Biochemist: The target is a winged helix-turn-helix domain-containing protein from Nitrobacteraceae.

Its sequence is: MTDHPCKGLGKAATNAFEAIAVNHQPHCSKVTLQRLLERGLIAREDRLMHFRDGLPPCRIAGYFVPLPVHYQWCTWASEQFGE

The starting nanobody is: EVQLVESGGGLVQPGGSLRLSCAASGRISSFNVMAWYRQAPGKGRELVAGINNDGRTEYADSVKGRFTISRDNAKNTLYLQMNSLRPEDTAVYYCAALEVVPRGGLGLGYRYKFYWGQGTLVTVSS

Structure prediction before any mutation:
């Protein structure tokens, strides 16, 4: 049986992880995001936003679930809900 | 109620190619993740490839570089292009869709709905 990647974490961390995994904005504290980052459950991917009128691009933080963790999550979901 | 129907399986020689299709009765753009799983004889199901609703893809290490997952929202169809097939790729391939929706209130987390197709057999043999 595969564990949820957030096993042993609180509800706020689990909700934030799931939001990031499905490309929703996580509604959580910076502390919660840092906990997920430190555990390797999410990773940061900065993106550049380009402006039309010659303004320098700005750096926007993005988050994603790393492939091994996303694989674990999908495997867990298939075991819990795929029967 | 969502139904997923796979097609495109068959017998192919090692090194060959197949393209699997999965037709859905619901809009595929509304699923958070769509994926292909496979089950070899005597083994459990494993995730082969997934694609989320923003187009990010993932693959099992055993198929990276050989398989490509894609979707066509206009045709409401998920695809798996399988190249350089090997005997160990022999399995029943299942289309799957995962719907992950917020529960009805703030802070209540997410509800999961998981849908399977019926499967299509791929046999890679000399």
């Amino acid at each position: 049986m595969t564990d949820h990647p957030c096993k042993g974490l609180g509800k706020a961390a689990t909700n934030a992880f799931e939001a990031i995994a499905v490309n929703h904005q996580p509604h959580c504290s910076k502390v919660t995001l840092q906990r997920l980052l430190e555990r390797g459950l999410i990773a940061r991917e900065d993106r550049l936003m380009h402006f039309r009128d010659g303004l320098p691009p700005c750096r926007i933080a993005g988050y994603f679930v790393p492939l091994p963790v996303h694989y674990q999550w999908c495997t867990w979901a298939s075991e819990q809900f795929g029967e | 109620e969502v139904q997923l129907v796979e097609s495109g399986g068959g017998l192919v020689q090692p090194g060959g190619s197949l393209r699997l299709s999965c037709a859905a009765s619901g809009r595929i753009s509304s699923f958070n993740v769509m994926a292909w799983y496979r089950q070899a004889p005597g083994k459990g199901r494993e995730l082969v490839a997934g694609i989320n609703n923003d187009g990010r893809t993932e693959y099992a290490d055993s198929v990276k570089g050989r398989f490509t997952i894609s979707r066509d929202n206009a045709k409401n169809t998920l695809y798996l292009q399988m190249n350089s097939l090997r005997p160990e790729d022999t399995a029943v391939y299942y289309c799957a869709a995962l719907e992950v929706v917020p529960r009805g209130g703030l802070g209540l987390g997410y509800r999961y709905k998981f849908y399977w197709g019926q499967g299509t057999l791929v046999t890679v043999s000399s």

All structures and outcomes here are computed predictions, with no experiment behind them.

With each chain numbered sequentially, the first variant is Glu58Phe, in the binder's CDR2. Glu58 rests against the target's His70 and hydrogen-bonds to it and to the Tyr71 backbone. Would this mutation make the binder better?

Structural biologist: Probably, yes, so it becomes the template, the best design so far, on which further mutations are made. Phe58 gives up the hydrogen bonds and nestles against the target's Leu67, His70, Tyr71 and Cys74. This largely nonpolar helical patch likely suits an aromatic ring better than a carboxylate.

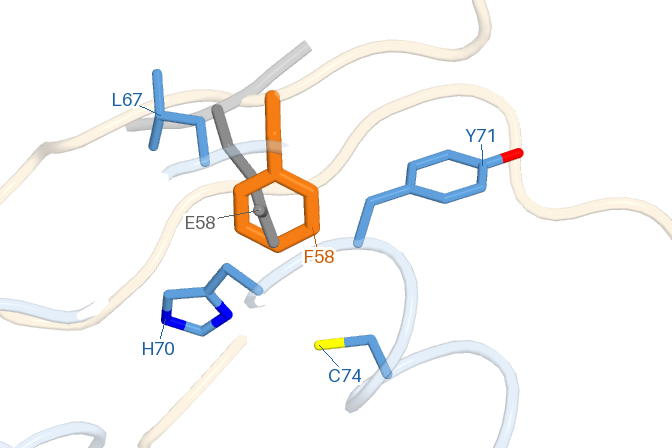
Glu58Phe beside the target's Leu67, His70, Tyr71 and Cys74, with the old side chain gray, the new one orange and target residues blue. Only one of the repeated predictions is pictured each time, with dashes for its possible hydrogen bonds; the text counts only contacts that most of the models share.

Biochemist: Asn53, also in CDR2, hydrogen-bonds to the target's Asn23. Were the binder to carry Asn53Ser, how would it fare?

Structural biologist: Likely on par with the template, which stays as it is. Ser53 also bonds to Asn23, so one small polar side chain seems to stand in for another.

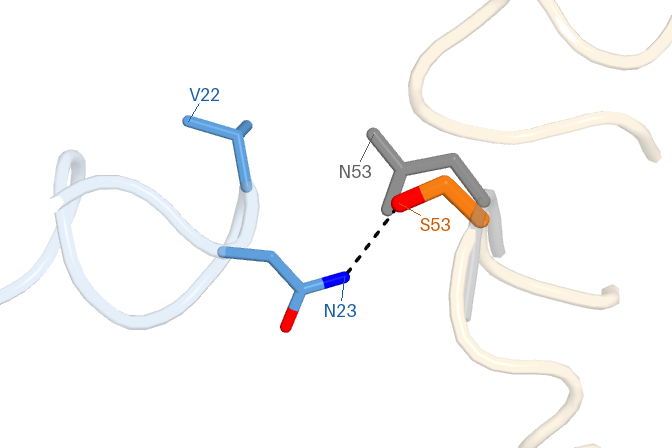
Asn53Ser beside the target's Val22 and Asn23.

Biochemist: Its neighbor Asn52 hydrogen-bonds to the target's His70. Does Asn52His reduce the binder's predicted hold?

Structural biologist: No, the modelled hold is about the same, and Asn52 stays. His52 lies against the target's Val22 and His70 and bonds to the Ala21 backbone, while the binder's Arg56 gains a bond to the target's Val65 backbone. These gains may only offset the lost His70 bond.

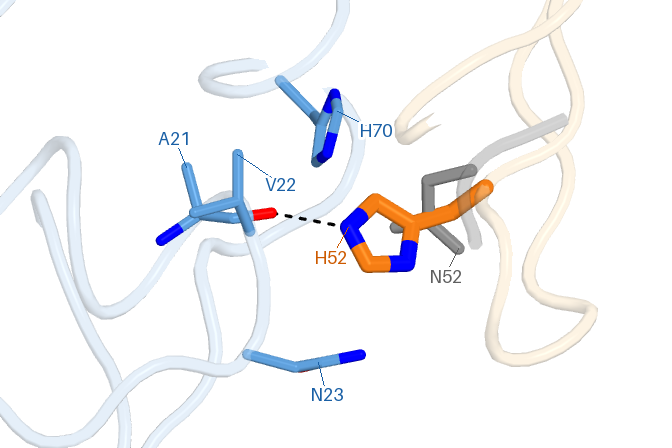
Asn52His among the target's Ala21, Val22, Asn23 and His70.

Biochemist: In CDR3, Tyr112 contacts the target's Glu18, Trp73, Trp76, Ala77 and Phe81, hydrogen-bonding to Glu18 and Trp73. Is Tyr112Ala predicted to improve on the template?

Structural biologist: No, it is a large step backward, and no reliable binding pose emerges. A methyl group presumably cannot fill that aromatic pocket, and it has no hydroxyl for the hydrogen bonds.

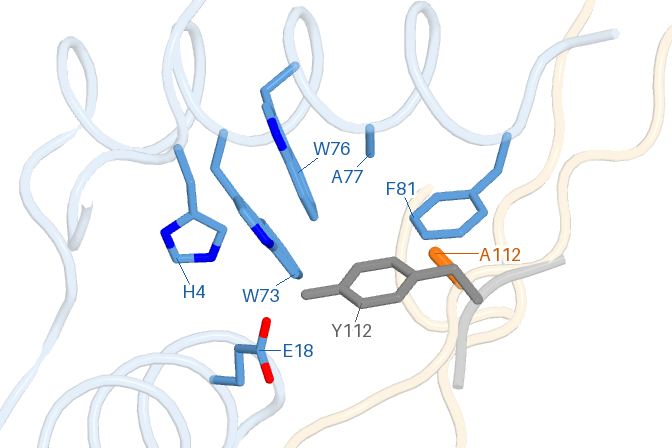
Tyr112Ala laid onto the template's pose, with the target's Glu18, Trp73, Trp76, Ala77 and Phe81.

Biochemist: Asn32 in CDR1 touches the target's Val22. Tyr110 in CDR3 covers the target's Glu18, Ala19 and Val22 and hydrogen-bonds to His24. Would Asn32Gly with Tyr110Glu make the binder better?

Structural biologist: Probably not; it looks far worse, and the binder cannot be placed with confidence. Swapping a ring for a negative charge near Glu18 could hurt, as could removing the side chain at 32, but the effects cannot be separated.

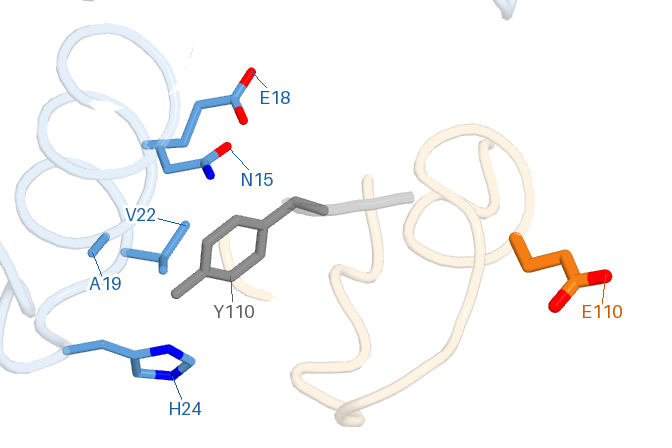
Tyr110Glu laid onto the template's pose, with the target's Glu18, Ala19, Val22 and His24.

Biochemist: Back to the binder's Asn53 and its hydrogen bond to the target's Asn23. How would Asn53Leu fare?

Structural biologist: Likely better than the template, and it is carried forward. Leu53 only grazes the target's Val22 and Asn23, so the contacts don't explain the gain. The hydrogen bond, which serine keeps without benefit, appears dispensable.

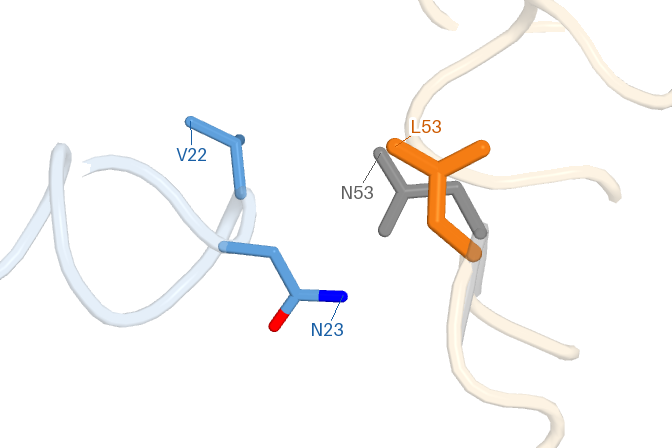
Asn53Leu beside the target's Val22 and Asn23.

Biochemist: Pro102 in CDR3 sits against the target's His24. Is Pro102Gln expected to loosen the hold?

Structural biologist: Yes, the predicted hold is greatly reduced. Gln102 hardly reaches His24. Proline also restricts the backbone, so it may help keep CDR3 in a shape that fits the target.

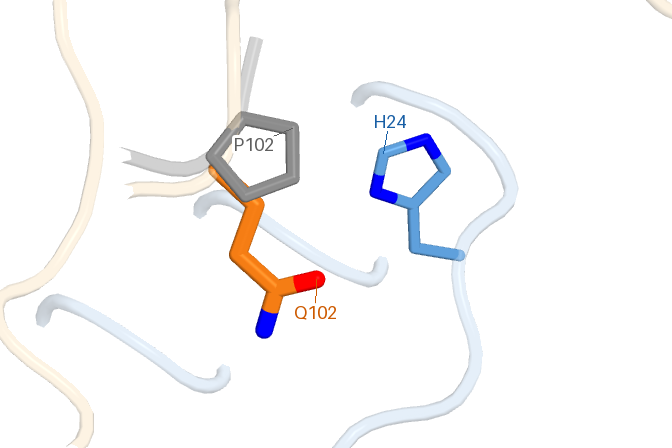
Pro102Gln next to the target's His24.

Biochemist: Asn32Trp enlarges the CDR1 residue that touches the target's Val22. Is this variant predicted to be an improvement?

Structural biologist: No, a big step backward. Trp32 still touches Val22, so the contacts offer no clear cause. The bulky indole may be hard to accommodate there.

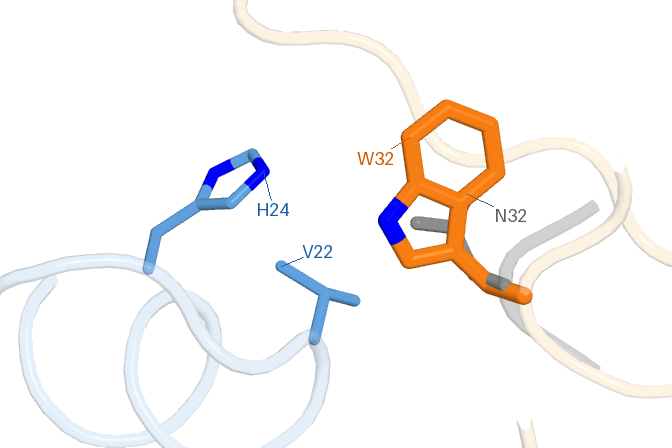
Asn32Trp near the target's Val22 and His24.

Biochemist: Leu106 in CDR3 leans on the target's His27. Would Leu106Gln make the binder better?

Structural biologist: Probably not; it looks unchanged, and the template keeps leucine. Gln106 makes no lasting contact with the target, which suggests that the His27 contact contributes little.

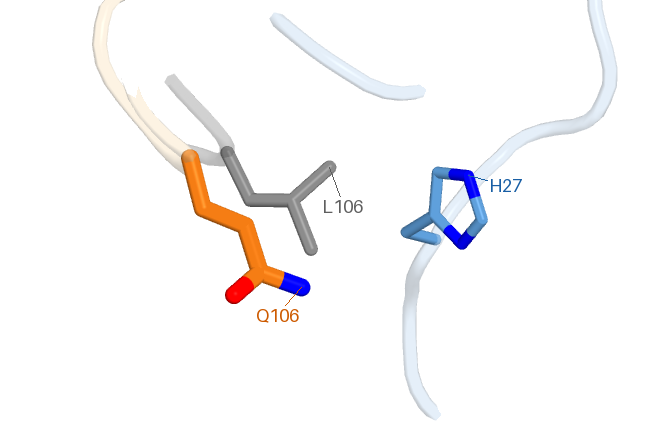
Leu106Gln near the target's His27.

Biochemist: Met34 in CDR1 has no consistent target contact, while the binder's Asn52 touches and hydrogen-bonds to the target's His70. Were the binder to carry Met34Val and Asn52Thr, how would it fare?

Structural biologist: Likely better, and both mutations join the template. Thr52 stays against His70 without the hydrogen bond, and Val34, like methionine, has no stable target contact. The β-branched side chains might settle the loops, but the contacts don't account for the gain, and neither mutation can be credited alone.

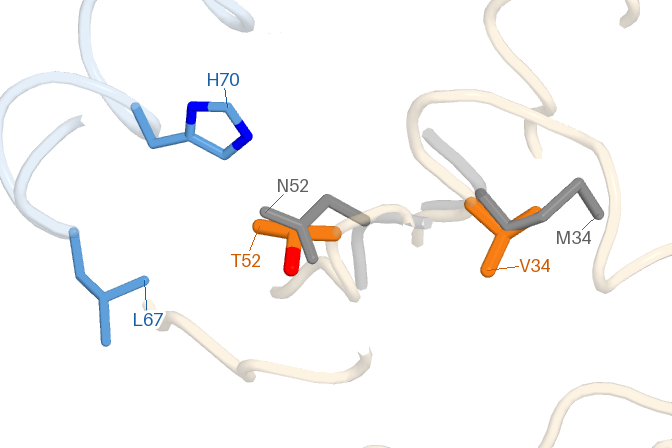
Asn52Thr and Met34Val, with the target's Leu67 and His70.

Biochemist: Thr52 now rests on the target's His70, and Gly109 in CDR3 just brushes the target's Asn15. Does Thr52Gln with Gly109His reduce the predicted hold?

Structural biologist: Yes, the modelled hold falls sharply. Gln52 touches and hydrogen-bonds to His70, and His109 still only skims Asn15. The binder's Arg56 trades its bond to the target's Val65 backbone for a salt bridge with the target's Glu45. That rearrangement could be costly, or CDR3 may need glycine's backbone freedom.

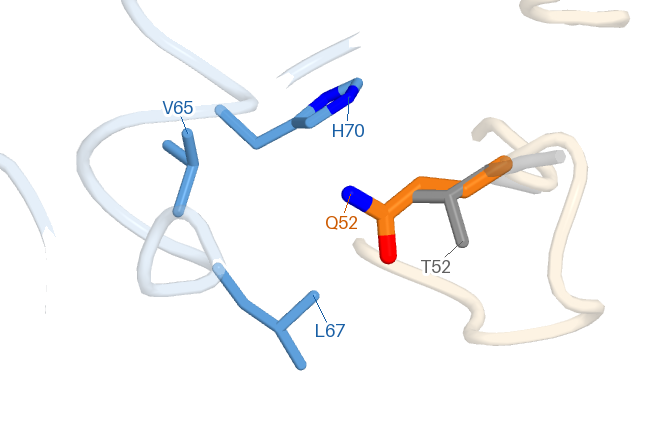
Thr52Gln beside the target's Val65, Leu67 and His70.

Biochemist: Val33 in CDR1 touches the target's Cys74, and Phe114 in CDR3 covers the target's Ala77, Ser78, Phe81 and Gly82. Is Val33His with Phe114Arg predicted to improve on the template?

Structural biologist: No, it is a major step backward. His33 still meets Cys74, but Arg114 keeps only Ser78. The binder's framework suffers too: Tyr37 and Arg45 lose their hydrogen bonds to the backbones of Cys74 and Gly82, respectively, and Leu47 leaves Cys74. A charge on this mostly nonpolar surface is a plausible cause, though His33 may contribute.

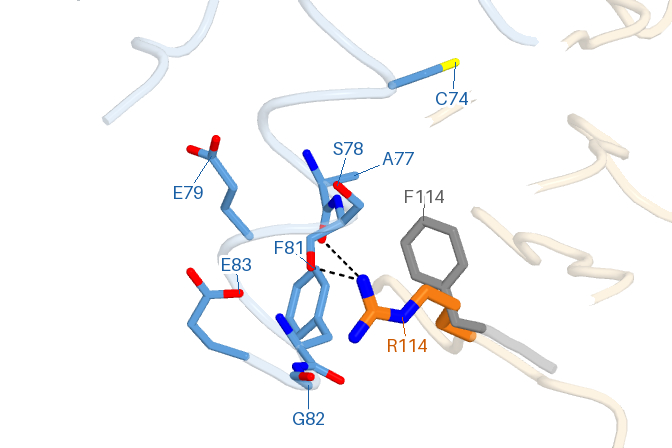
Phe114Arg with target residues including Ala77, Ser78, Phe81 and Gly82.

Biochemist: The binder's Phe58 contacts the target's Leu67, His70, Tyr71 and Cys74. Tyr110 in CDR3 lies over the target's Glu18, Ala19, Val22 and His24, bonding to His24. Would Phe58Asp with Tyr110Phe make the binder better?

Structural biologist: Probably not; it looks much worse, with no trustworthy pose. Aspartate returns a charge to a patch that favors phenylalanine over glutamate, and Phe110 lacks the hydroxyl for hydrogen bonding. Either could matter, since neither change is isolated.

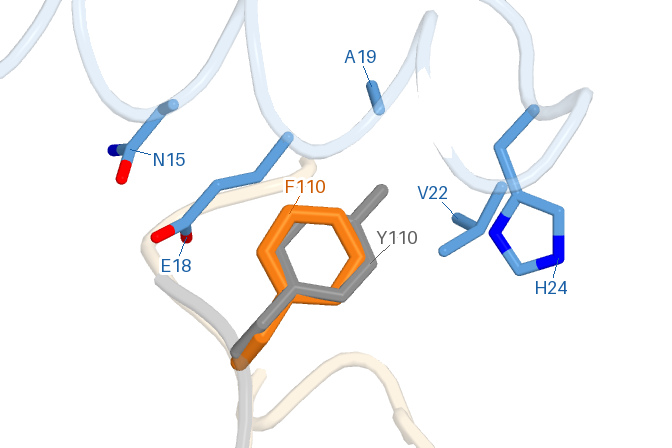
Tyr110Phe with the target's Asn15, Glu18, Ala19, Val22 and His24.

Biochemist: The binder's Tyr112 still sits among the target's Glu18, Trp73, Trp76, Ala77 and Phe81, bonding to the first two. How would Tyr112Pro compare with the template?

Structural biologist: Likely far worse, and no dependable pose is found. Like alanine, proline offers neither the aromatic ring nor the hydroxyl, which probably explains both results. It may also distort the CDR3 backbone.

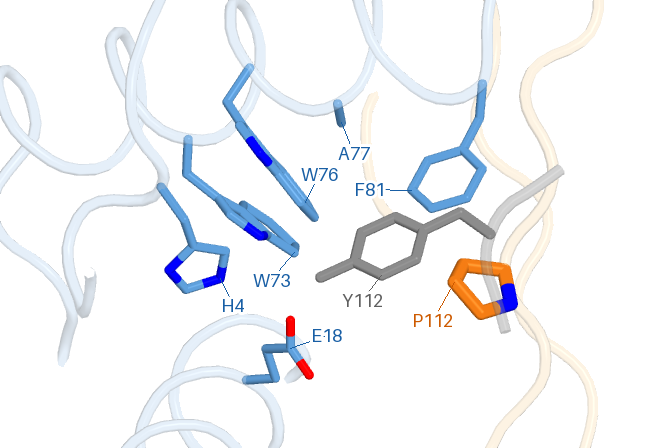
Tyr112Pro laid onto the template's pose, with the target's Glu18, Trp73, Trp76, Ala77 and Phe81.

Biochemist: Arg56 in CDR2 lies along the target's Phe64 and Leu67 and hydrogen-bonds to the Val65 backbone. Does Arg56Val weaken the predicted hold?

Structural biologist: Yes, the computed hold is much weaker. Val56 has no persistent contact with the target, and the pose shifts. Arginine probably supplies both a long stem for packing and a polar tip for the backbone, and valine has neither.

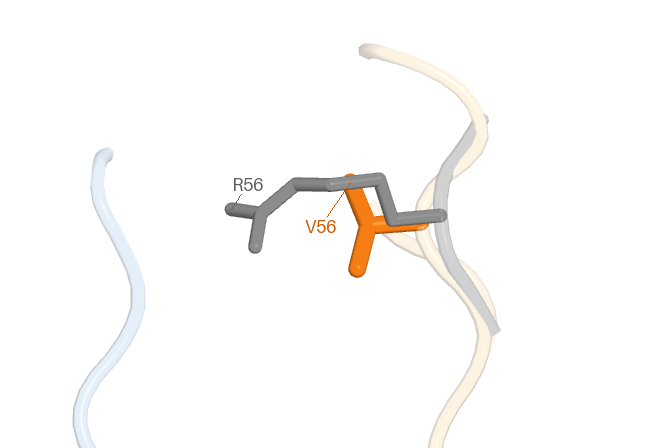
Arg56Val with the template laid onto the new pose, and no target residue near enough to draw.

Biochemist: Phe114Val changes the binder residue covering the target's Ala77, Ser78, Phe81 and Gly82. Is it predicted to be an improvement?

Structural biologist: No, a step backward. Val114 reaches only Phe81. The binder's Leu98 picks up Ala77, but its Arg45 loses the bond to the Gly82 backbone. Valine is nonpolar, yet apparently too small to cover this end of the target's helix.

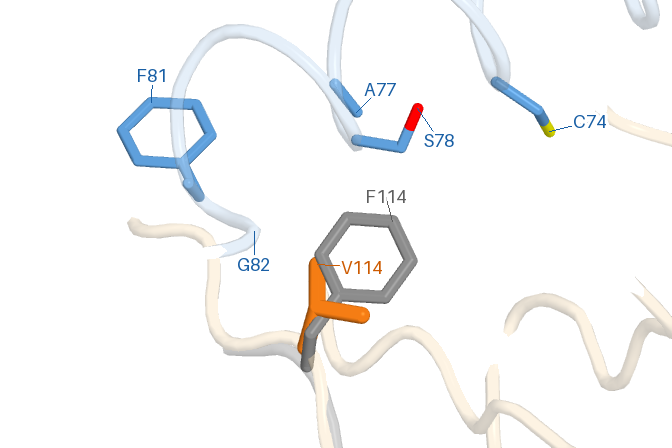
Phe114Val with the target's Cys74, Ala77, Ser78, Phe81 and Gly82.

Biochemist: Take the binder's Phe58 again, on the target's Leu67, His70, Tyr71 and Cys74, and its Tyr110, on the target's Glu18, Ala19, Val22 and His24. Would Phe58Ile with Tyr110Ser make the binder better?

Structural biologist: Probably not; it looks worse. Ile58 keeps only Leu67 and Tyr71, and Ser110 has just a hydrogen bond to Glu18. In CDR3, Pro102 now meets the target's Ala19 and Val22, the Leu108 backbone bonds to the target's Asn15, and Leu106 leaves the target's His27. In the framework, Arg45 and Leu47 lose the target's Gly82 and Cys74, respectively. The new contacts seem not to make up for two missing rings, though each mutation's share is unknown.

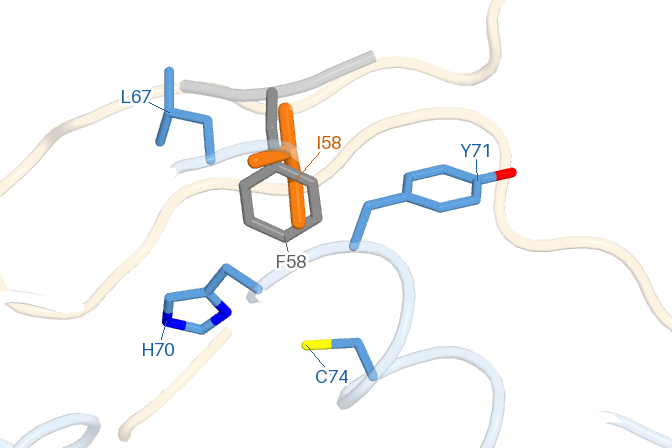
Phe58Ile beside the target's Leu67, His70, Tyr71 and Cys74.

Biochemist: Were the binder to carry Phe114Gln, replacing the ring over the target's Ala77, Ser78, Phe81 and Gly82, how would it fare?

Structural biologist: Likely far worse than the template, with no convincing pose. A flexible polar amide seems an even poorer substitute than valine, which at least remains nonpolar.

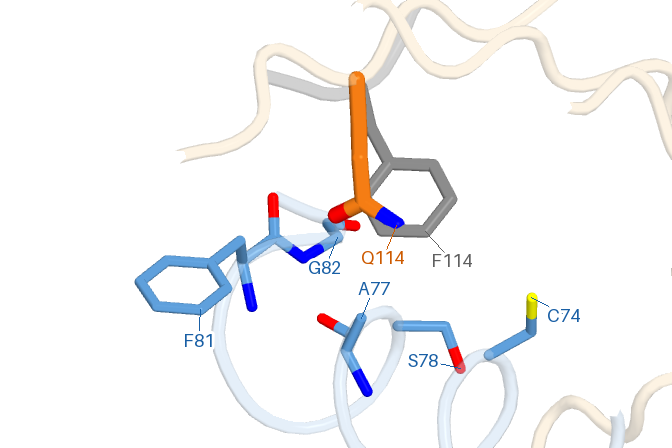
Phe114Gln laid onto the template's pose, with the target's Ala77, Ser78, Phe81 and Gly82.

Biochemist: And Phe114Lys, replacing that ring on the same four target residues? Does it reduce the predicted hold?

Structural biologist: Yes, the modelled hold drops steeply, and again the binder has no reliable placement. Lysine is long but charged, and has no flat face. Together with valine and glutamine, it suggests that this site needs both bulk and nonpolar character.

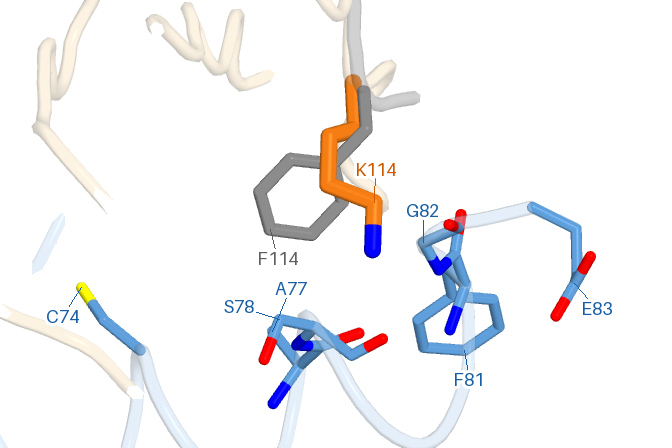
Phe114Lys laid onto the template's pose, with the target's Ala77, Ser78, Phe81, Gly82 and Glu83.

Biochemist: Which design is best overall?

Structural biologist: The template carrying Glu58Phe, Asn53Leu, Met34Val and Asn52Thr. It is predicted to be far better than the start, with a confidently modelled interface.

Its sequence is: EVQLVESGGGLVQPGGSLRLSCAASGRISSFNVVAWYRQAPGKGRELVAGITLDGRTFYADSVKGRFTISRDNAKNTLYLQMNSLRPEDTAVYYCAALEVVPRGGLGLGYRYKFYWGQGTLVTVSS

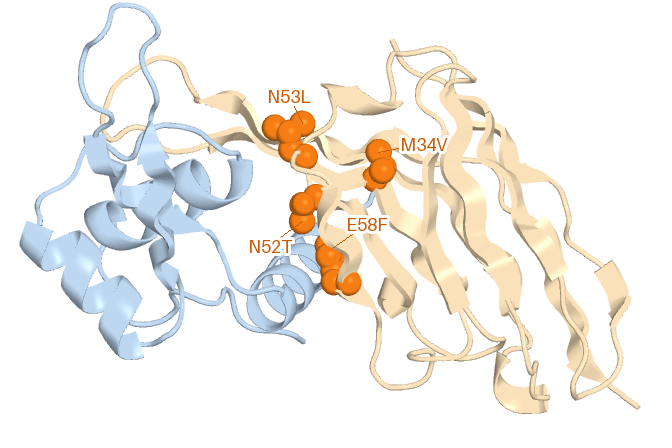
The whole final complex, with the target pale blue, the binder pale orange and the side chains that differ from the start as orange spheres.

Biochemist: What does this target want from a binder?

Structural biologist: The predictions favor aromatic rings along the target's helical surface from Leu67 to Phe81. The binder's Phe58 covers the patch around Tyr71, its Tyr112 sits by Trp73 and Trp76 while bonding to Glu18 and Trp73, and its Phe114 covers the end near Phe81. The binder's Tyr110 adds a ring by the target's Val22 and His24, though it is only ever changed alongside another residue. Framework residues Tyr37, Arg45, Leu47 and Trp116 add hydrogen bonds.

Elsewhere on the binder, the predictions favor a long arginine at 56, proline at 102, leucine at 53, and valine at 34 paired with threonine at 52, while 106 tolerates glutamine. They argue against an acid at 58, losing the ring at 112, a small, polar or charged residue at 114, and tryptophan at 32. Hydrogen bonds alone are a poor guide, since each favored CDR2 mutation gives up at least one.